Interviewer: The site on the transcriptional repressor MprA mixes greasy side chains with charged ones, across helices, strands and loops. A minibinder has to cover the former without stranding the latter away from water or a partner.

The target sequence is: MSKRIQVPVQSANEPIGNSGIPRLVEMLGLSMRRVAFASTDLLAERLAAHDSTPTRLTALLVIAETPGLKLVELANALGIARSGAVVLVDELEQRGQVKRRPMPGDRRAHSLIATPKGLKILLPLCAVAAECDQQSYGALSQRERQALLKLLDKLVA

The starting binder, of 64 residues, is: MSLEEEYEEAADATADRIDELEEELEESGDEGDEEAEEELDEAEAEAFGPPLPVLRKLVESLHN

Modelled complex:
Amino acid sequence: MSKRIQVPVQSANEPIGNSGIPRLVEMLGLSMRRVAFASTDLLAERLAAHDSTPTRLTALLVIAETPGLKLVELANALGIARSGAVVLVDELEQRGQVKRRPMPGDRRAHSLIATPKGLKILLPLCAVAAECDQQSYGALSQRERQALLKLLDKLVA
Amino acid sequence: MSLEEEYEEAADATADRIDELEEELEESGDEGDEEAEEELDEAEAEAFGPPLPVLRKLVESLHN
């Protein structure tokens, strides 16, 4: 009779009855990362057909909603470094969607405003974003989406 | 009229107003004048007032 060597299937270290050690998939940060990556990948794919990106669309929206926004305020709103905001504004200016102006009395500060071209392109871009949002999050009811948005706002504030 | 058409009309009006403001500064010869440029910036920011509420409604309606 030949002997077979079999690797033990698994250890006895499985969590016992959920008694105090959450599984990694129940950790909020890991779950949010999984959802965020999937939804951002879809949005990036669809916006690429319109010569845009999720970050560039978000930047244009923030600027359009806040005429005269300072560059540092844009960086803070996007949660990125100032150097990253400079690159985004350069890309938007190159496309004729945003203007930047030096601020009087502070030559290192820049004021930002959307151009008419930037304002007009927002309509189709927002429609794409809304479609992607429905595809990524449509499993949630409208009430659940609003509740989630409020919770996320608490975490960001 | 649809929200899309309302937005496009407001955006066109904003574009026309911004063109007028920049043309007025150019004709006055005050280009580069710090005070005149600040007044232009404020007037342009006000020109964005009308389309913004429509944009917000549009974005809200697309998420419903």
């Amino acid at each position: 009779m030949s002997k077979r060597i079999q690797v033990p299937v698994q250890s006895a270290n499985e969590p016992i009855g959920n008694s105090g050690i959450p599984r990694l998939v129940e950790m909020l940060g890991l779950s949010m990362r999984r959802v965020a990556f999937a939804s951002t990948d879809l949005l990036a794919e669809r916006l690429a057909a319109h010569d845009s990106t999720p970050t560039r669309l978000t930047a244009l929206l923030v600027i359009a909603e806040t005429p005269g926004l300072k560059l540092v305020e844009l960086a803070n709103a996007l949660g990125i470094a100032r150097s990253g905001a400079v690159v985004l504004v350069d890309e938007l200016e190159q496309r004729g969607q945003v203007k930047r102006r030096p601020m009087p009395g502070d030559r290192r500060a820049h004021s930002l405003i959307a151009t008419p071209k930037g304002l007009k392109i927002l309509l189709p871009l927002c429609a794409v974003a809304a479609e992607c949002d429905q595809q990524s999050y449509g499993a949630l009811s409208q009430r659940e989406r609003q509740a989630l948005l409020k919770l996320l706002d608490k975490l960001v504030a | 009229m649809s929200l899309e058409e309302e937005y496009e009309e407001a955006a066109d009006a904003t574009a026309d107003r911004i063109d007028e403001l920049e043309e007025e500064l150019e004709e006055s010869g005050d280009e580069g004048d710090e005070e005149a440029e600040e007044e232009l910036d404020e007037a342009e920011a006000e020109a964005f007032g009308p389309p913004l509420p429509v944009l917000r409604k549009l974005v809200e309606s697309l998420h419903n």

Designer: Structures and outcomes alike are computed predictions about the interface, not measurements. The starting binder has two helices and no reliably predicted position on the target.

Interviewer: What does E22D/E38A/L58N do, with one replacement in the first helix and two in the second?

Designer: It is a predicted loss, though an uncertain one, since neither design docks convincingly. There are no trustworthy contacts to explain it, and the starting design stays.

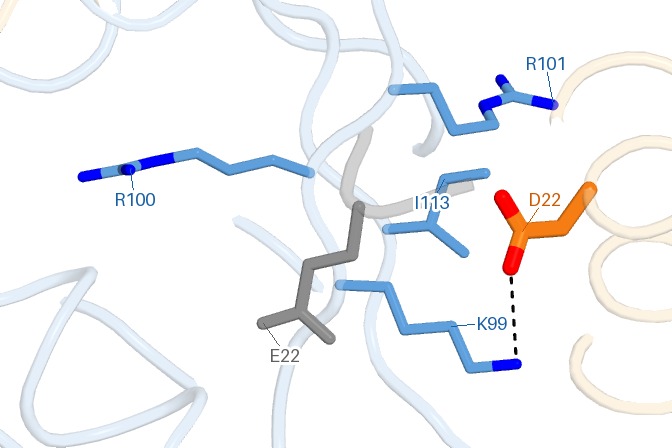
E22D near target Lys99, Arg101 and Ile113, with the old binder overlaid on the new pose, the old side chain gray, the new one orange and target residues blue. Each close-up shows one of several predicted models, with close polar atoms joined by dashes; the discussion ignores those that don't recur across predictions.

Interviewer: And E8N/D41Y/H63Y, again spanning both helices?

Designer: This variant is expected to be a stronger binder, and a credible pose emerges. Binder Tyr41 lies against target Arg101 and Pro104 and hydrogen-bonds to the backbone of Pro102. Binder Tyr63 rests on target Ala130 and Asp133, while Asn8 only brushes the target's Lys120 and Leu123. Tyrosine's flat ring and polar tip plausibly suit such mixed surfaces, but the credit cannot be divided here. All three replacements carry forward.

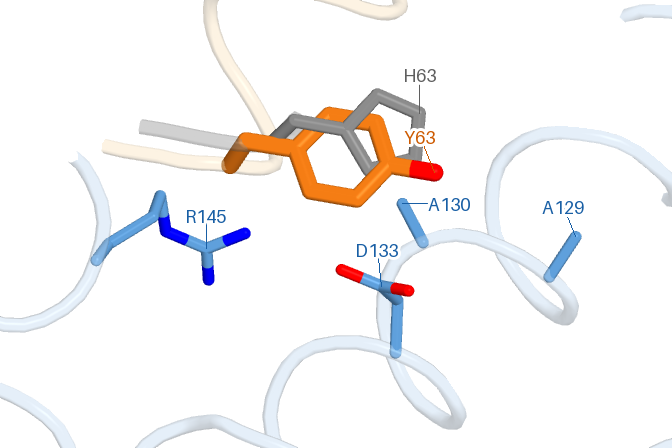
H63Y with target Ala129, Ala130, Asp133 and Arg145.

Interviewer: What about F48M, midway along the second helix?

Designer: It is predicted to be neutral. Binder Phe48 sits among target Pro67, Ile113, Ala114 and Leu119, and methionine keeps that set except for trading Pro67 for Thr115. Elsewhere, one salt bridge forms and another breaks. A flexible hydrophobic chain seems able to stand in for the ring, but without an advantage, so Phe48 stays.

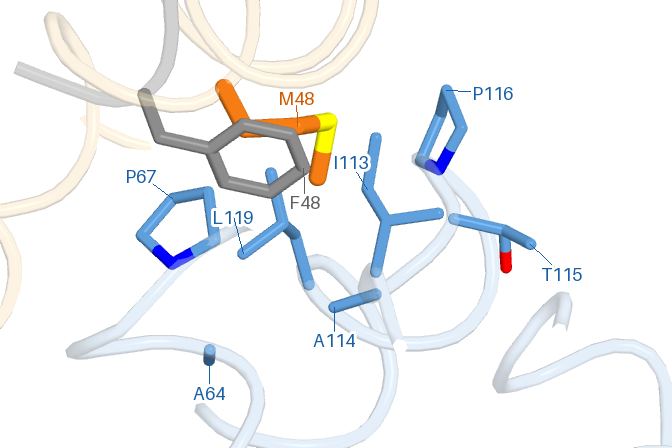
F48M among target Pro67, Ile113, Ala114, Thr115 and Leu119.

Interviewer: How does L58Y fare, farther along that helix?

Designer: It brings a large predicted gain. Leucine meets target Leu123, whereas tyrosine extends to Ala127 as well. Binder Leu55 also settles against target Leu123 and Cys126, and binder Glu34 against target Gly105. The broader ring probably covers this nonpolar helical surface more fully. This becomes the best design so far.

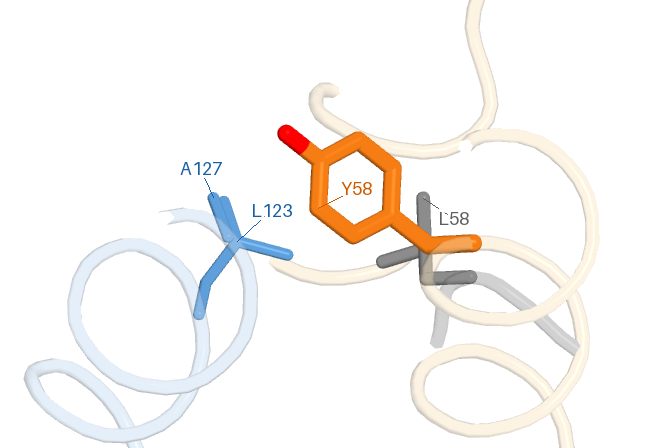
L58Y beside target Leu123 and Ala127.

Interviewer: What happens with E4A, near the binder's amino terminus?

Designer: The prediction is a weaker binder. Glu4 leans on target Leu123, which alanine hardly reaches, and binder Pro51 loses its contact with target Leu119. Glutamate has nonpolar carbons beneath its charge, and these probably supply useful packing. Glu4 is retained.

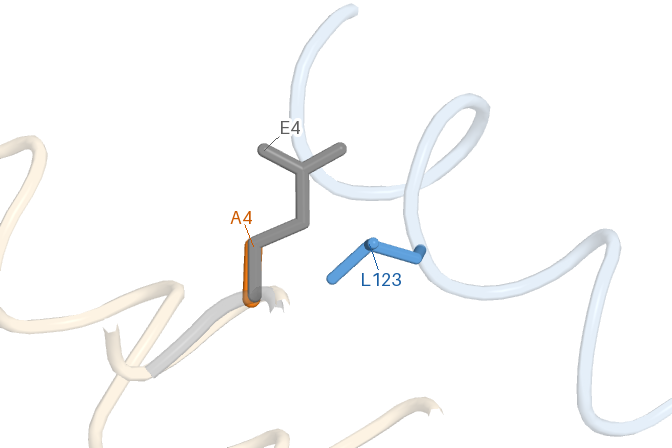
E4A next to target Leu123.

Interviewer: And the combination Y7F/Y41K/P51R?

Designer: It is predicted to be severely damaging, and no reliable pose remains. In the best design so far, binder Tyr7 lies on target Leu119 and Leu123 and hydrogen-bonds to the Leu119 backbone, Tyr41 bonds to the target's Pro102 backbone, and Pro51 touches target Leu119. The variant removes both hydroxyls and adds positive charges, one near target Arg101. Any of these could matter, and none is kept.

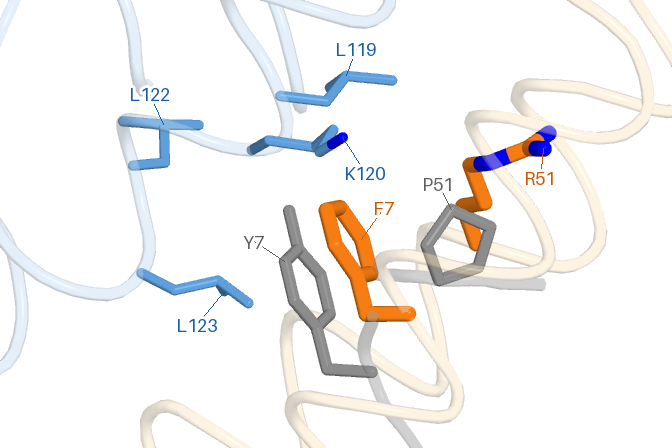
Y7F and P51R with target Leu119, Lys120, Leu122 and Leu123.

Interviewer: What does Y41N do by itself?

Designer: A loss is predicted. Asparagine touches and hydrogen-bonds to target Arg101, but gives up tyrosine's contact with Pro104 and its bond to the Pro102 backbone. The salt bridge from binder Glu37 to target Arg107 also goes. The small amide apparently cannot span this strand and loop as tyrosine does, so Tyr41 stays.

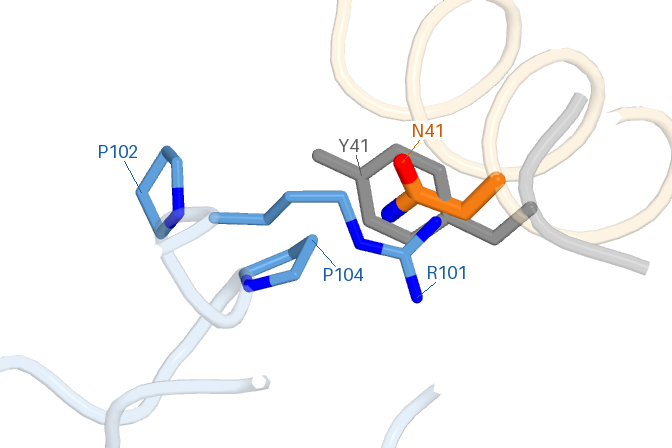
Y41N with target Arg101, Pro102 and Pro104.

Interviewer: How about A15G, in the first helix?

Designer: It is predicted to be highly beneficial. Alanine presses on target Pro116, while glycine only grazes it. Binder Asn8 now rests on target Lys120 and binder Leu62 on target Cys126, although some packing on the target's Leu119 and Leu123 disappears. Glycine usually destabilizes a helix, but losing the methyl may let this one seat more comfortably. The contacts alone do not explain so large an effect. Gly15 joins the best design so far.

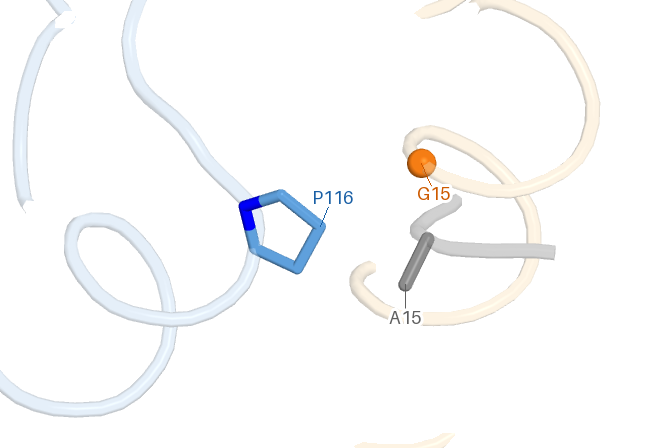
A15G opposite target Pro116.

Interviewer: What comes of Y7I/I18M/N64H?

Designer: This variant is expected to be a much weaker binder. Binder Ile7 still meets target Leu123 but loses both the packing and the backbone hydrogen bond at Leu119. Binder residue 18 shifts from target Ile113 to Lys99, and residue 64 remains on the fringe of target Gln142. Contacts with the target's Pro104 and Gly105 fall away too. Losing Tyr7 is a plausible cause, though not an isolated one, and the variant is dropped.

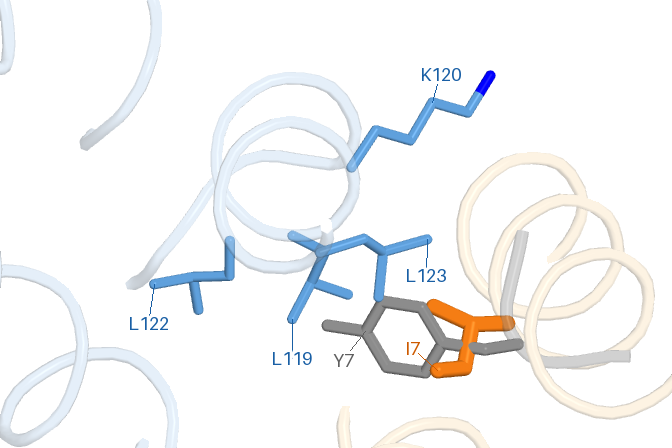
Y7I with target Leu119, Lys120, Leu122 and Leu123.

Interviewer: And G15A/Y41F/Y58W?

Designer: The predicted loss is large. Binder Ala15 presses on target Pro116 again. Phe41 keeps target Arg101 but moves toward Gly68 and Ser111, without the Pro104 contact or Pro102 backbone bond. Trp58 covers more, adding target Cys126 and Ala127 to Leu123. Undoing the glycine probably contributes, but neither aromatic replacement can be judged separately. None carries forward.

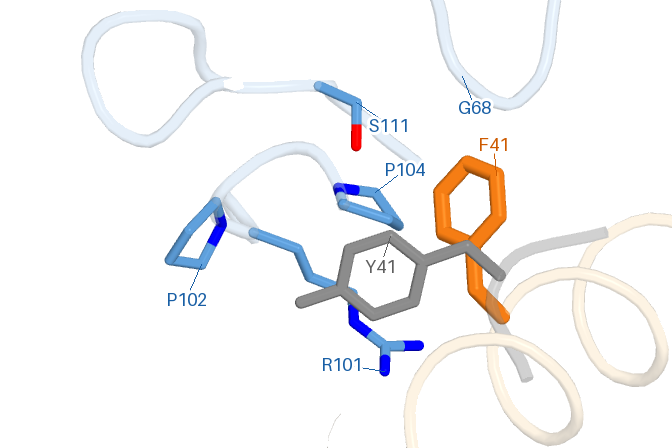
Y41F with target Gly68, Arg101, Pro102, Pro104 and Ser111.

Interviewer: What does the larger ring of Y41W do?

Designer: It is predicted to be deleterious. Tryptophan spreads across target Arg101 through Pro104 and onto Ser111, yet lacks the hydrogen bond to the Pro102 backbone. Asparagine and phenylalanine lack it too, which suggests that a well-placed hydroxyl matters more here than extra surface. The binder keeps Tyr41.

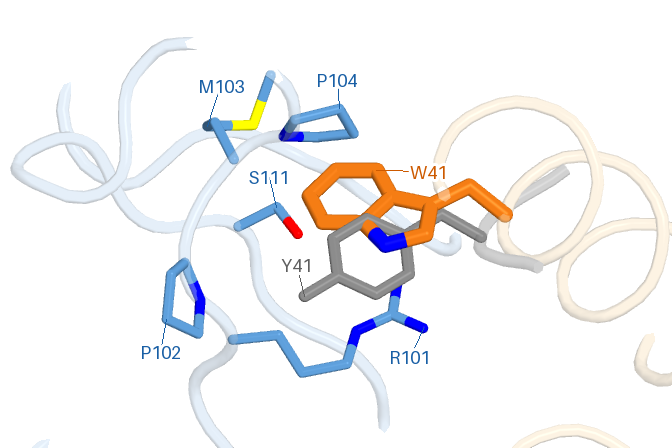
Y41W with target Arg101, Pro102, Met103, Pro104 and Ser111.

Interviewer: How does I18M behave alone?

Designer: Weaker binding is predicted. Both side chains meet target Ile113, and binder Ala11 loses its contact with target Lys120. That explains little, although compact, branched isoleucine may fit more snugly than flexible methionine. Ile18 remains.

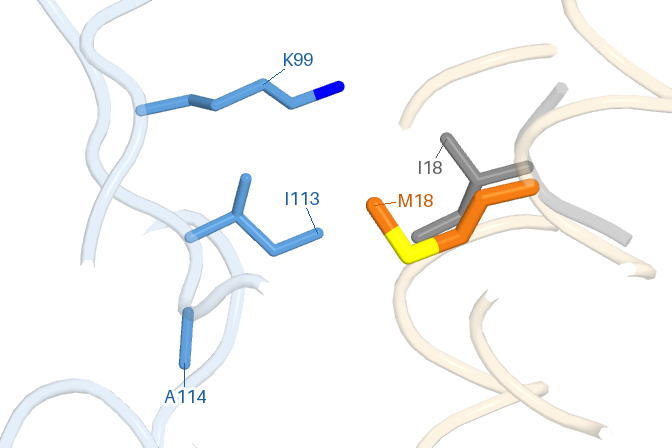
I18M near target Lys99, Ile113 and Ala114.

Interviewer: What about P51M, within the second helix?

Designer: That replacement is predicted to be damaging. Methionine makes fuller contact with target Leu119, which proline now scarcely touches. However, binder Tyr41 leaves target Arg101 and switches its backbone bond from Pro102 to Gly68, and binder Leu55 leaves target Leu122. Despite a new salt bridge from binder Glu22 to target Arg101, the change seems to unsettle the wider fit. Proline, which can bend a helix, may help shape that fit, and it stays.

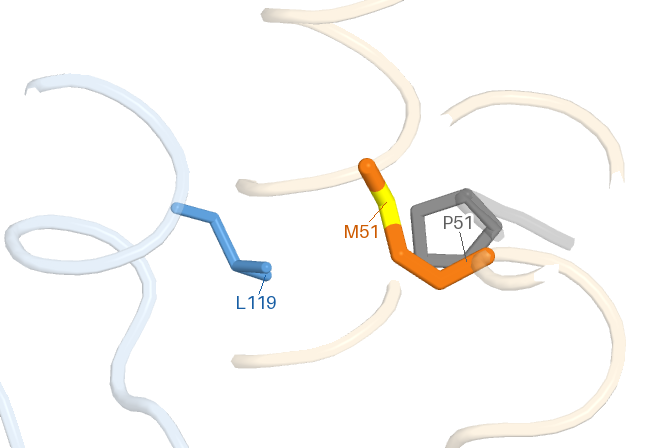
P51M beside target Leu119.

Interviewer: And I18Y, back on the first helix?

Designer: A much weaker binder is expected. Tyrosine keeps target Ile113 and adds packing and a hydrogen bond with Arg101. But the salt bridge between binder Glu22 and target Lys99 breaks, and the binder loses contacts from Ala11 to target Lys120 and from Glu34 to target Pro104. As with methionine, a longer side chain may displace its neighbours. Isoleucine is kept.

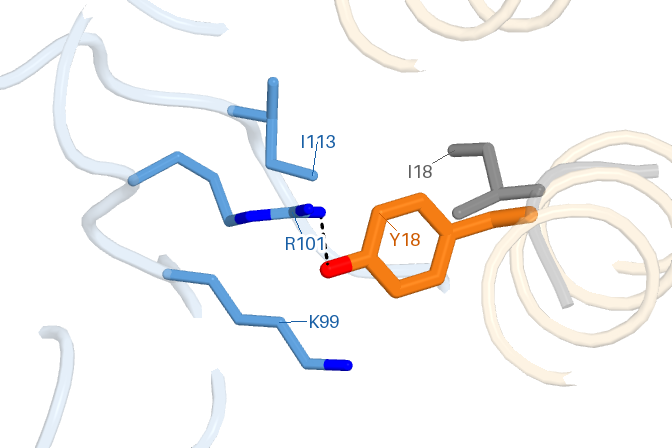
I18Y with target Lys99, Arg101 and Ile113.

Interviewer: What is the effect of D12E/L62F/N64F?

Designer: Together they give a large predicted loss. Binder Asp12 forms a salt bridge with target Lys120, which the longer glutamate merely skims, and binder Asn8 and Ala11 also lose that lysine. Phe62 gives up target Cys126 while reaching Glu131 and Gln134, and Phe64 lies on target Gln142. The added aromatic contacts may not offset the release of Lys120, but the replacements are not separated. The best design so far is unchanged.

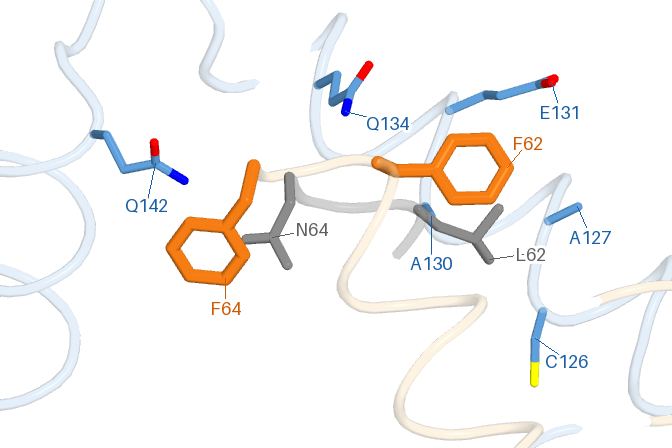
L62F and N64F with target Cys126, Ala127, Ala130, Glu131, Gln134 and Gln142.

Interviewer: How does L55R fare, exchanging a hydrophobic side chain for a charged one?

Designer: It is predicted to be tolerated, with essentially no change. Arginine preserves leucine's contact with target Leu122, adds Ala64 and Leu123, hydrogen-bonds to the Ala64 backbone and forms a salt bridge with Glu65. Binder Leu52 loses its contact with that glutamate. The cost of pulling charged groups out of water may cancel the new interactions. Leu55 stays.

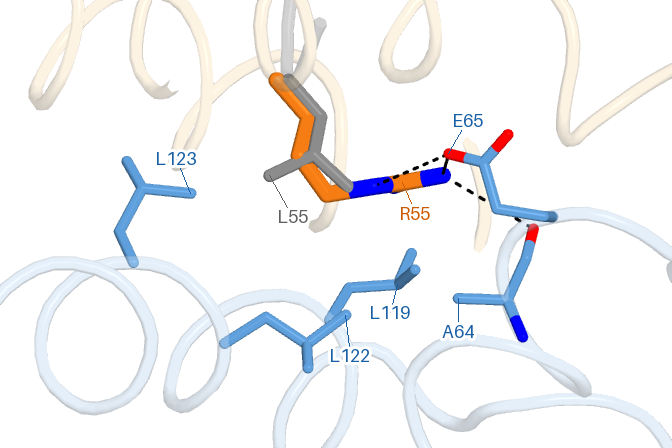
L55R with target Ala64, Glu65, Leu119, Leu122 and Leu123.

Interviewer: What happens when Y63H restores the starting residue?

Designer: The result is a predicted loss. Binder Tyr63 lies against target Ala130, Asp133 and Arg145 and hydrogen-bonds to Asp133. Histidine retains only Ala130, and binder Leu62 loses target Cys126. Tyrosine's reach and hydroxyl appear to be what engage the charged residues here, so it is retained.

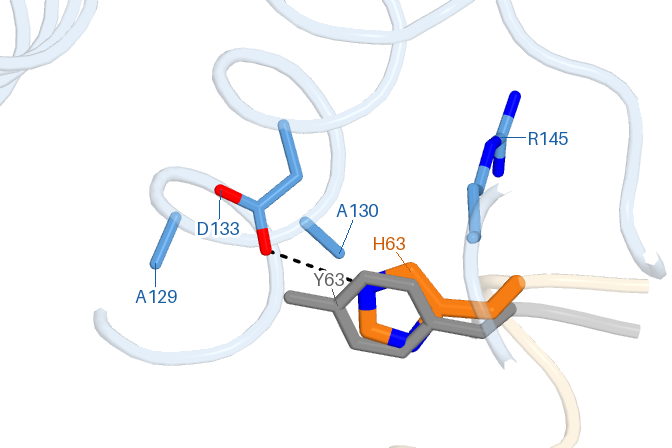
Y63H with target Ala129, Ala130, Asp133 and Arg145.

Interviewer: And L52A, in the second helix?

Designer: This variant is expected to be a weaker binder. Leucine rests against target Glu65, whereas alanine makes no consistent contact. Farther away, binder Tyr41 again trades its bond to the target's Pro102 backbone for one to Gly68. Leu52 may help brace the helix in position, and it stays.

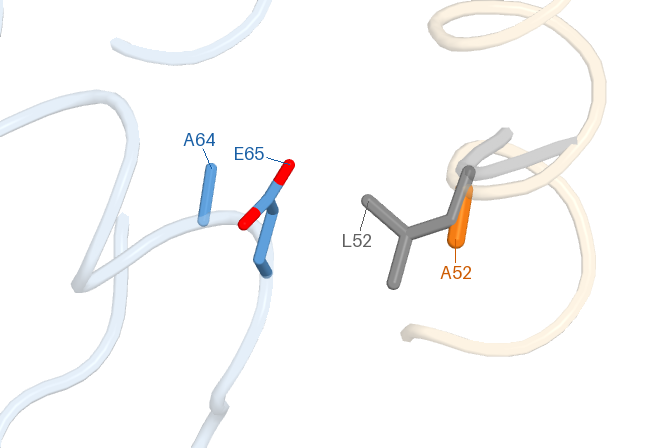
L52A near target Ala64 and Glu65.

Interviewer: What does Y41F/G49R/P51L do?

Designer: It is predicted to be strongly deleterious. Binder Phe41 keeps target Arg101 but turns toward Ser111, Leu112 and Ile113, losing Pro104 and the Pro102 backbone bond. Arg49, like the glycine before it, finds no lasting partner. Leu51 gains packing on target Leu119, while binder Asn8 and Ala11 lose target Lys120. This resembles the earlier losses at positions 41 and 51, though the blame cannot be apportioned. The variant is set aside.

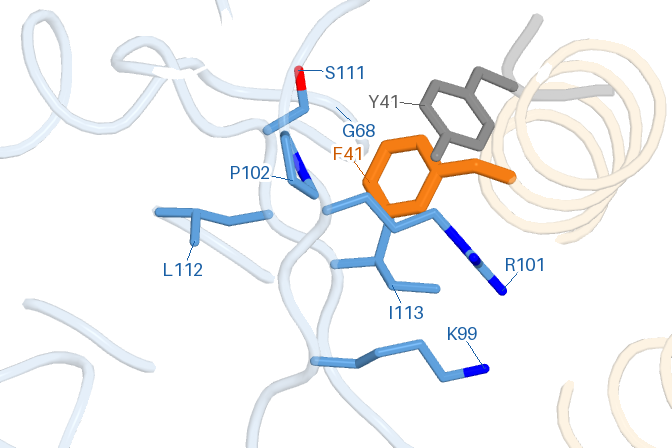
Y41F with target Arg101, Pro102, Ser111, Leu112 and Ile113.

Interviewer: Which design is best overall?

Designer: The one carrying E8N/A15G/D41Y/L58Y/H63Y. It is expected to be a much stronger binder than the start, and its interface is confidently predicted.

Its sequence is: MSLEEEYNEAADATGDRIDELEEELEESGDEGDEEAEEELYEAEAEAFGPPLPVLRKYVESLYN

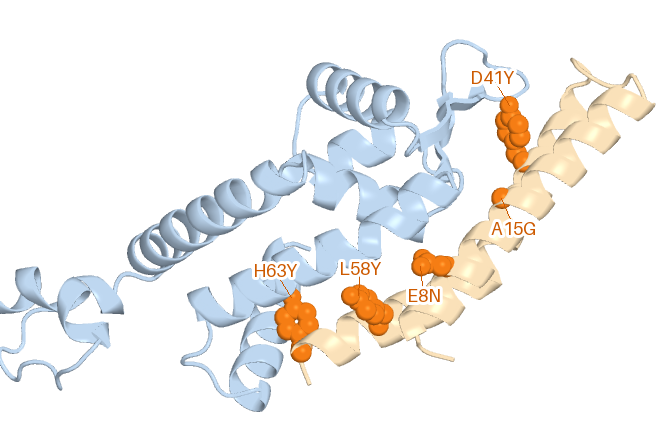
The whole final complex, with the target pale blue, the binder pale orange and side chains that differ from the start as orange spheres.

Interviewer: What does this target want from a binder?

Designer: The predictions favor broad nonpolar coverage of the target helix from Leu119 to Ala130, supplied by binder Tyr7, Leu55, Tyr58, Val59 and Leu62, with help from the carbon chain of Glu4. Position 48 suits a sizeable hydrophobic residue, phenylalanine or methionine, against target Ile113 and Leu119.

They also favor tyrosines that pack and hydrogen-bond at once: binder Tyr41 at the target's Pro102 backbone and Tyr63 at target Asp133. Tyr7 plays a similar part at target Leu119, though it is never replaced alone. Binder Asp12, Glu22 and Glu44 pair with target Lys120, Lys99 and Arg101, respectively, but their individual worth is unresolved.

For fit, the predictions prefer glycine at binder position 15, isoleucine at 18, proline at 51 and leucine at 52. They argue against trimming Glu4 or Leu52 to alanine, lengthening the side chains at 18 or 51, or replacing Tyr41 or Tyr63. Above all, they disfavor buying a local contact at the expense of the binder's hold on the rest of the site.